The target is a DUF7704 domain-containing protein.

Target sequence: MSHQRKSTLTAIYRFTFLWYEPIGCLSGVYANTFDPDRFLRVYVPDAARNPAHDILHSFISGAMVSFAIIQAVLLRYTDDVNVWKIVNVSMIAWEVCILYGCYTALASQGRLALGTWRMDDWMAVGLPTLVGMVRVMYVAGAGLDGSPTTMRRNSTKGLPSRMDRERTA

Starting binder sequence: DLDFEDFKERIKQGAEYAKEFAELLKRFKELIEELKSSSSSSSSEIAEEIRSVLEQMLDVFIDIAEL

Backbone model:
Amino acid sequence: MSHQRKSTLTAIYRFTFLWYEPIGCLSGVYANTFDPDRFLRVYVPDAARNPAHDILHSFISGAMVSFAIIQAVLLRYTDDVNVWKIVNVSMIAWEVCILYGCYTALASQGRLALGTWRMDDWMAVGLPTLVGMVRVMYVAGAGLDGSPTTMRRNSTKGLPSRMDRERTA
Amino acid sequence: DLDFEDFKERIKQGAEYAKEFAELLKRFKELIEELKSSSSSSSSEIAEEIRSVLEQMLDVFIDIAEL
Repeated sequence: MSHQRKSTLTAIYRFTFLWYEPIGCLSGVYANTFDPDRFLRVYVPDAARNPAHDILHSFISGAMVSFAIIQAVLLRYTDDVNVWKIVNVSMIAWEVCILYGCYTALASQGRLALGTWRMDDWMAVGLPTLVGMVRVMYVAGAGLDGSPTTMRRNSTKGLPSRMDRERTA
Repeated sequence: DLDFEDFKERIKQGAEYAKEFAELLKRFKELIEELKSSSSSSSSEIAEEIRSVLEQMLDVFIDIAEL
């Protein structure tokens, strides 16, 4: 029972950071590059087209490409818990800024009351909140048993290098 | 070392597992409909198949997570 629960929590971490987040970031890159008006309307449903915003959509796309690469590639490159924690802390900062932006948008539109929330509002607030909670659990060490790696694949580099040195020495 | 071919293979394997998960989810939905229409004599057999499908879905999820 406890072995299965620990394996499941590790799987939740790995799926969230290695799959869900990079795919979500790439979808955000697509929206900000090819459909920026729809992206903005997720947060501000009455937003008018404003060409002055185009540079900000480019900045958001650039940041999200970087987040996708860091999570999908760097976190697959290393099992070092400290690297994973640093990445998660940096992403928490990004997500806090996103949630603050959601709050100011809802407040300025008079839509803080939950009864006024569209499905887009629930997704825009709920998904970053859930991912942020998963990141906080990881940073706090939940389900990490002091091992820096959990269910990582074996390296092809073997351990017999000590035996090889003894033969050549 | 960064191994771009290894990364590509993991993504391809993830797509194959996602297809397997989708097939299991379809089977799960079919079994739920069978359970709704079943007589009392067959419902325990259908429930056992549902449990087996759910276990397979969890196994596929773990396999994806390990990529």

All structures and outcomes here are computed predictions, not measurements, and real binding may differ.

## Step 1: Tyrosine at the C-terminus

What does L67->Y do at the tail of the binder? It is predicted to be severely damaging. In the starting design, this loop leucine rests against target W19 while its backbone hydrogen-bonds to target R76. With tyrosine, the binder cannot be placed reliably, so there are no new contacts to inspect. The larger, more polar side chain may fit poorly beside W19.

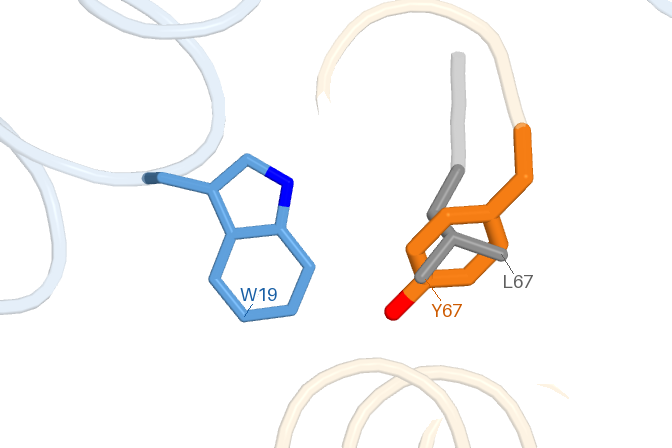
L67->Y laid onto the earlier pose, with the old side chain in gray, the new one in orange and target W19 in blue. Each close-up shows one of several predicted models, with close polar atoms joined by dashes; the text follows the consensus of the predictions, so the two can differ.

## Step 2: Methionine in the opening loop

How does the binder take to L2->M? The variant ranks far below the starting design. Binder L2 lies against target Y77, and with methionine there, no dependable binding arrangement emerges. Both side chains are nonpolar, which suggests that shape or flexibility matters here as well.

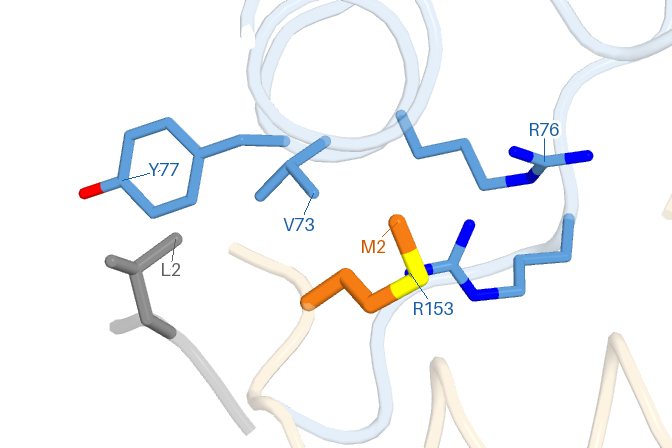
L2->M overlaid on the earlier pose, with target V73, R76, Y77 and R153.

## Step 3: Leucine at the N-terminus

What happens when D1->L removes a negative charge? The result is a much poorer predicted binder. The original loop aspartate only grazes target Y77, yet the variant's position on the target becomes uncertain. So faint a contact does not explain so large an effect.

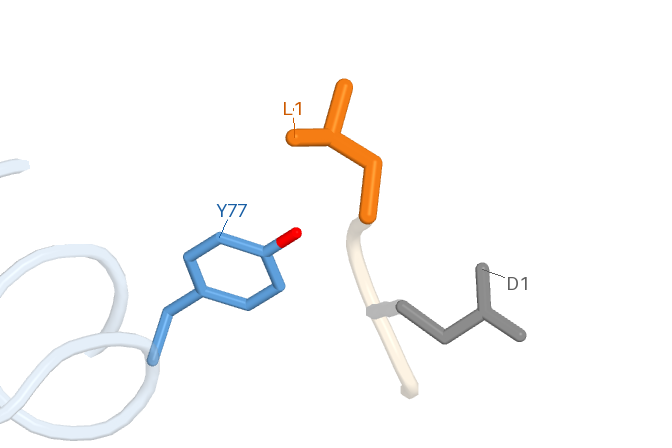
D1->L placed on the earlier pose, beside target Y77.

## Step 4: Alanine at the end of helix 2

And if E66->A removes an acid at the other end? This is predicted to be advantageous, and the variant becomes the best design so far. Binder E66 hydrogen-bonds through its backbone to target R14. With alanine, the binder shifts, and A66 meets a target loop, touching M151 and forming a backbone-to-backbone hydrogen bond with R153.

Binder R10 also leaves the like charge of target R76 and hydrogen-bonds to the backbone of target R153 and N154, while binder D63 gains a salt bridge to R153. The benefit probably comes from this wider rearrangement.

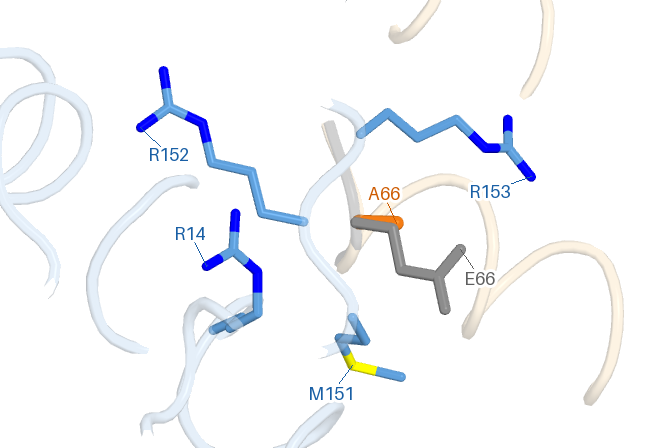
E66->A with the old binder laid onto the new pose, showing target R14, M151, R152 and R153.

## Step 5: Phenylalanine at position 24

Does L24->F in helix 1 change the picture? It is predicted to be tolerated, ranking about level, and is not kept. The leucine has no consistent target contact, and the ring merely brushes target R165. Elsewhere, binder Y17 settles against target R165 and binder I62 against target M151, with no evident net benefit.

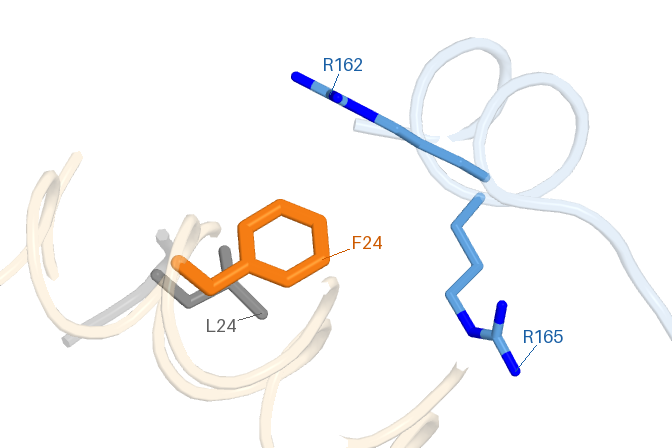
L24->F near target R162 and R165.

## Step 6: Tryptophan at position 65

What comes of A65->W in helix 2? The design ranks far lower. Binder A65 sits against target A11, with its backbone hydrogen-bonded to target R14, whereas the variant has no trustworthy placement. A spot that suits a methyl group probably lacks room for tryptophan's double ring.

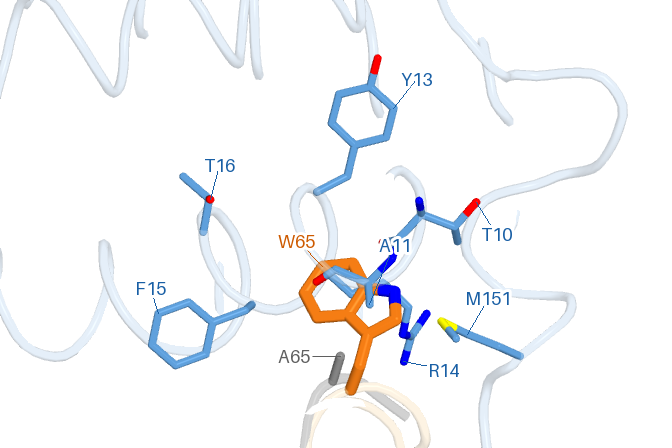
A65->W overlaid on the earlier pose, among target residues including A11, R14, F15 and M151.

## Step 7: A charge reversal

How does E49->R fare, earlier in helix 2? It gives a poorer predicted binder. Neither side chain keeps in contact with the target, and the backbone of binder A66 gains a hydrogen bond to target R14. These contacts leave the decline unexplained.

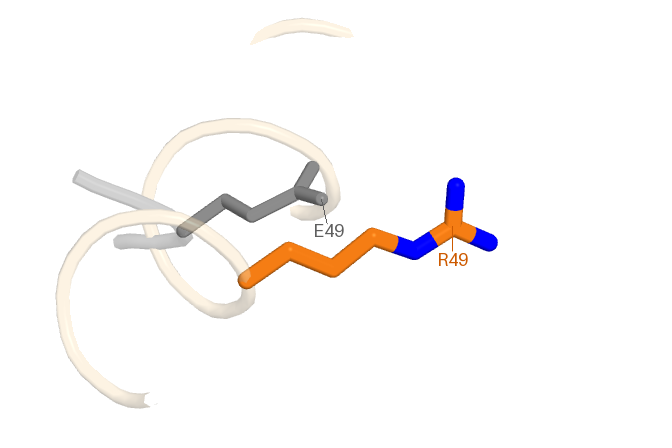
E49->R, with no target residue near enough to draw.

## Step 8: Aspartate at position 66

What does a short acid do, through A66->D? It is predicted to be damaging, so alanine stays. The binder shifts, and position 66 trades target M151 and R153 for a backbone hydrogen bond to target R14. Binder R10 loses its bonds to the target loop and returns near target R76, and binder D63 loses its salt bridge to R153. This essentially reverses step 4, suggesting that an acid of either length here encourages the less favorable arrangement.

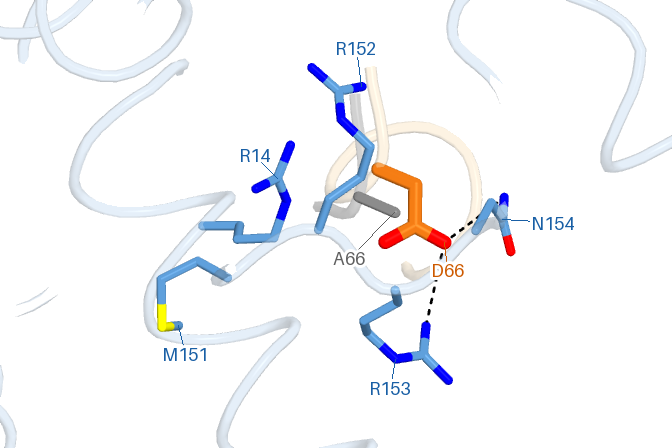
A66->D with target R14, M151, R152, R153 and N154.

## Step 9: Aromatics near the N-terminus

What is the joint effect of L2->F + F4->W? The pair ranks higher, and both substitutions are carried forward. Where binder L2 lies against target Y77 alone, F2 spans V73, R76 and Y77. In helix 1, F4 has no lasting contact, but W4 reaches target V73. Farther away, binder Y17 gains a hydrogen bond to the backbone of target P160, and binder V60 meets target R165.

The larger rings plausibly cover the helical surface around V73 more fully, though neither substitution can be credited alone.

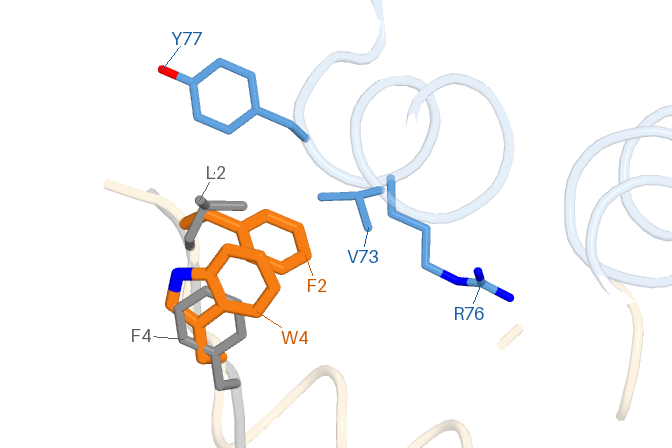
L2->F + F4->W beside target V73, R76 and Y77.

## Step 10: Glycine at the N-terminus

Does dropping a side chain with D1->G matter? The ranking hardly moves, and D1 is retained. Glycine, like aspartate, just skims target Y77. This suggests that the trouble in step 3 comes from adding leucine more than from losing the charge.

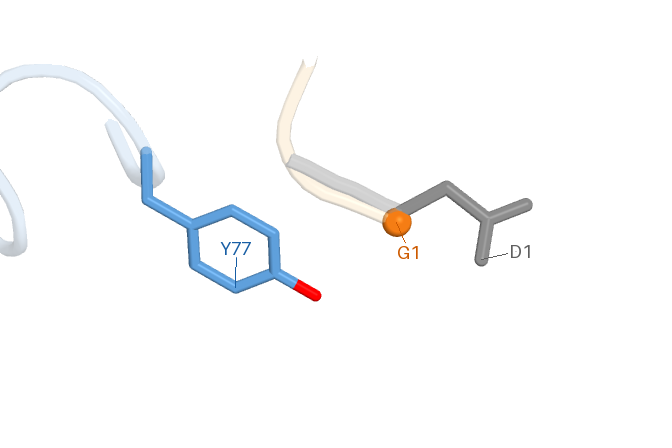
D1->G next to target Y77.

## Step 11: A hydroxyl at position 7

What follows when F7->Y adds a hydroxyl in helix 1? The variant ranks below the best design so far. Binder F7 nestles against target A72, V73 and R76. Tyrosine keeps V73 and R76 but loses A72, and binder F2 comes away from R76. The polar tip may be unwelcome beside the nonpolar A72.

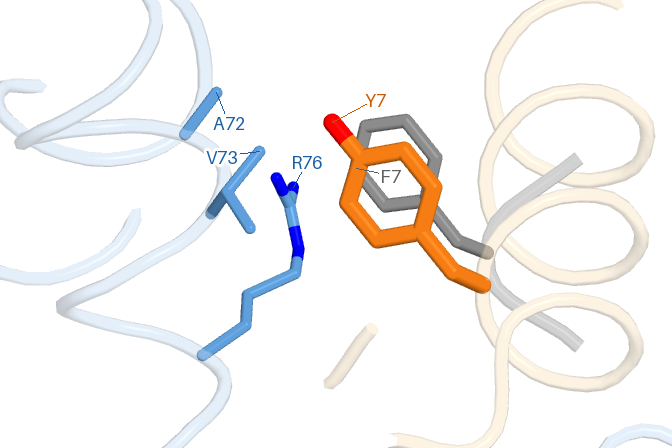
F7->Y with target A72, V73 and R76.

## Step 12: A substitution in each helix

Where does Q13->M + A66->Y land? About level with the best design so far, and the pair is not adopted. Binder Q13 touches target L159, while methionine finds no regular partner. Binder Y66 leaves alanine's place by target R153 to lie against target K6, A11 and R14.

Binder A65 picks up target F15, but binder Y17 loses its bond to target P160, and binder V60 parts from target R165. Gains and losses may cancel, so position 66 need not be small, at least in this combination.

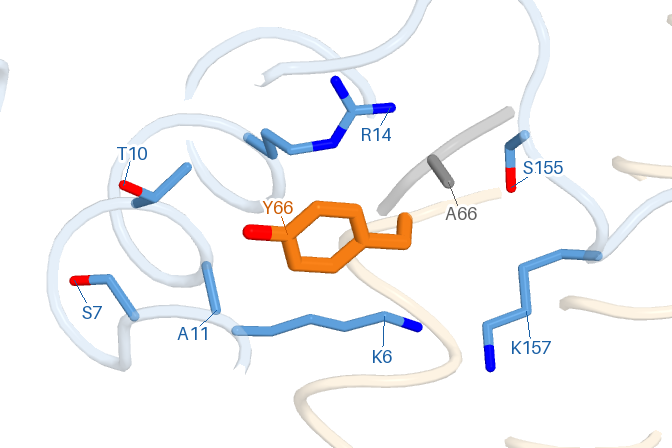
A66->Y among target residues including K6, A11 and R14.

## Step 13: Threonine at 2, tyrosine at 60

How about F2->T + V60->Y? Together they are predicted to be highly damaging. Beforehand, binder F2 covers target V73, R76 and Y77, and V60 in helix 2 leans on target R165. Afterward, the complex cannot be modelled with confidence. Threonine may cover too little, tyrosine may crowd R165, or both.

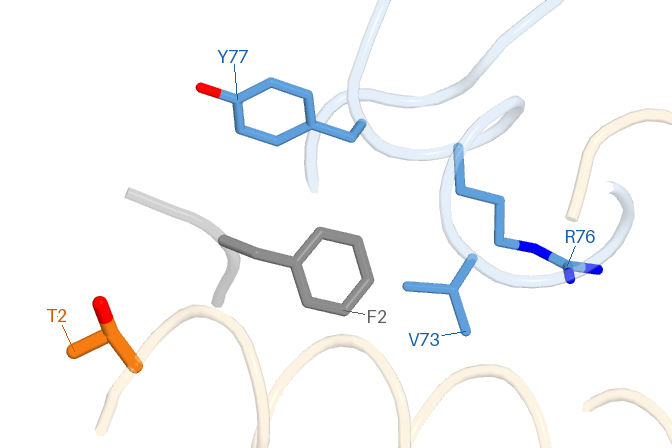
F2->T laid onto the earlier pose, with target V73, R76 and Y77.

## Step 14: Isoleucine at position 58

Does moving a side-chain branch with L58->I make a difference? It is predicted to be tolerated but brings no gain, so leucine stays. Neither isomer holds a contact with the target from this helix 2 position, which fits the unchanged ranking.

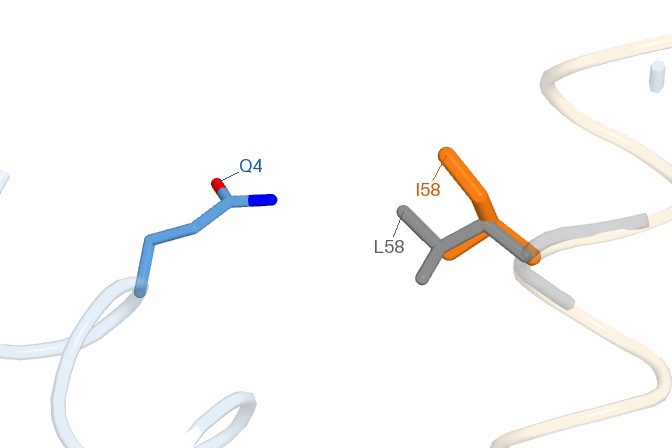
L58->I near target Q4.

## Step 15: Tyrosine at position 58

What does L58->Y do at the same spot? It makes a better predicted binder and becomes the best design so far. Where leucine has no steady partner, tyrosine hydrogen-bonds to target Q4 and T8. Its long ring appears to deliver a hydroxyl to these polar residues, something neither leucine nor isoleucine can offer.

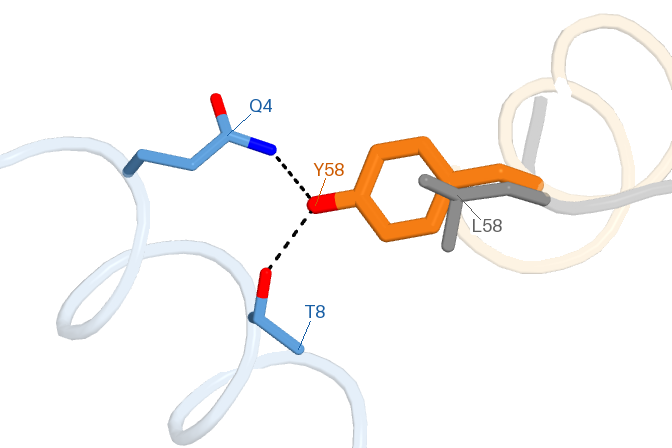
L58->Y with target Q4 and T8.

## Step 16: Valine at position 14

How does helix 1 respond to G14->V? The design falls far down the ranking. Binder G14 scarcely reaches target W19, and valine makes fuller contact. Binder A66 also gains a backbone hydrogen bond to target R14, and binder R10 escapes the like charge of target R152.

However, binder F7 loses target A72 and V73. Valine may act as a wedge, making a local contact while lifting a more valuable one away.

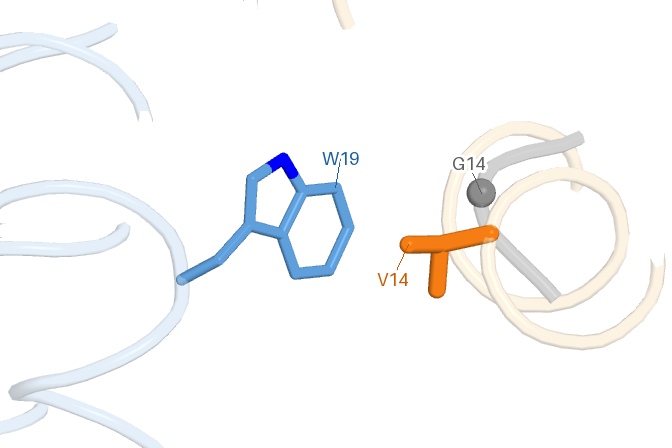
G14->V beside target W19.

## Step 17: Shorter side chains in helix 1

What results from I11->S + E20->D? The combination ranks lower and is set aside. Binder I11 rests on target W19, which serine only grazes. Binder D20 still touches target R162 but lacks glutamate's salt bridge to target R165. Also lost are the hydrogen bonds from binder Y17 to target P160 and from binder L67 to target R76, along with binder V60's contact with R165. Reduced reach at either position could be responsible.

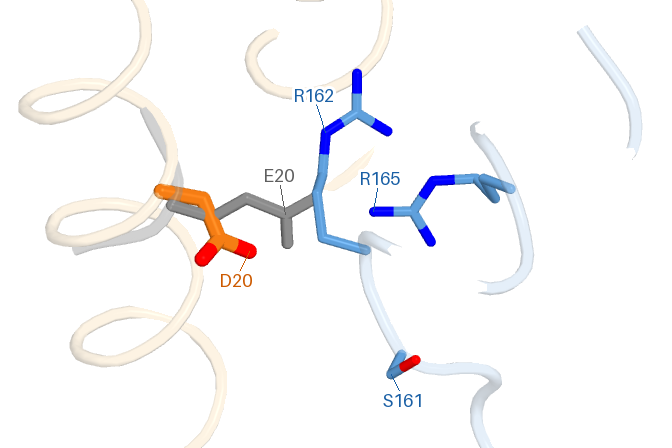
E20->D with target S161, R162 and R165.

## The resulting design

The best design overall comes from step 15. It carries L2->F + F4->W + L58->Y + E66->A, ranks far above the start and has a confidently predicted interface.

Final binder sequence: DFDWEDFKERIKQGAEYAKEFAELLKRFKELIEELKSSSSSSSSEIAEEIRSVLEQMYDVFIDIAAL

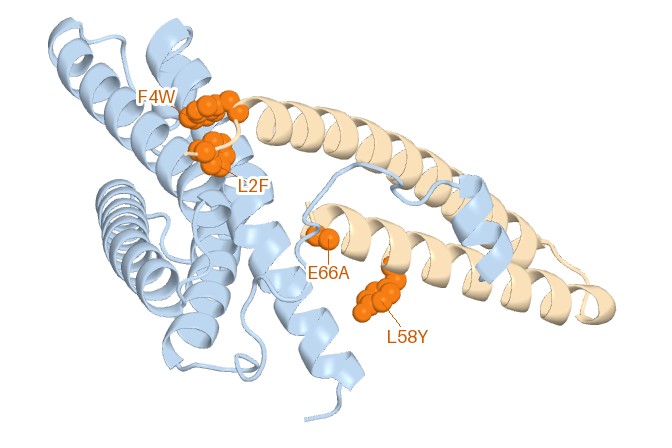
The final complex, with the target in pale blue, the binder in pale orange and side chains that differ from the start as orange spheres.

## What this target wants

The predictions favor broad nonpolar coverage of the target's helices. Binder F2, W4 and F7 spread aromatic rings over the patch formed by target A72, V73, R76 and Y77. Binder I11, I64 and L67 gather around target W19, and binder F61 covers target A11, I12 and F15, although positions 61 and 64 are never varied. Nearby, binder G14 and A65 appear to need to stay small.

Polar contacts complete the modelled interface. Tyrosine is favored at binder position 58, where it reaches target Q4 and T8. An uncharged residue is preferred at 66, where alanine accompanies the pairing of binder R10 and D63 with the target loop around R153. Binder E20, E23 and D63 supply acids for the target's arginine-rich stretch of R153, R162 and R165, with binder Y17 and V60 lying against R165.

The predictions argue against an acid at binder position 66, valine at 14, tryptophan at 65, tyrosine at 7 or 67, and methionine at 2, as well as the pairs F2->T + V60->Y and I11->S + E20->D. They also disfavor leucine at 1 and arginine at 49, so a position with little target contact is not necessarily free to change.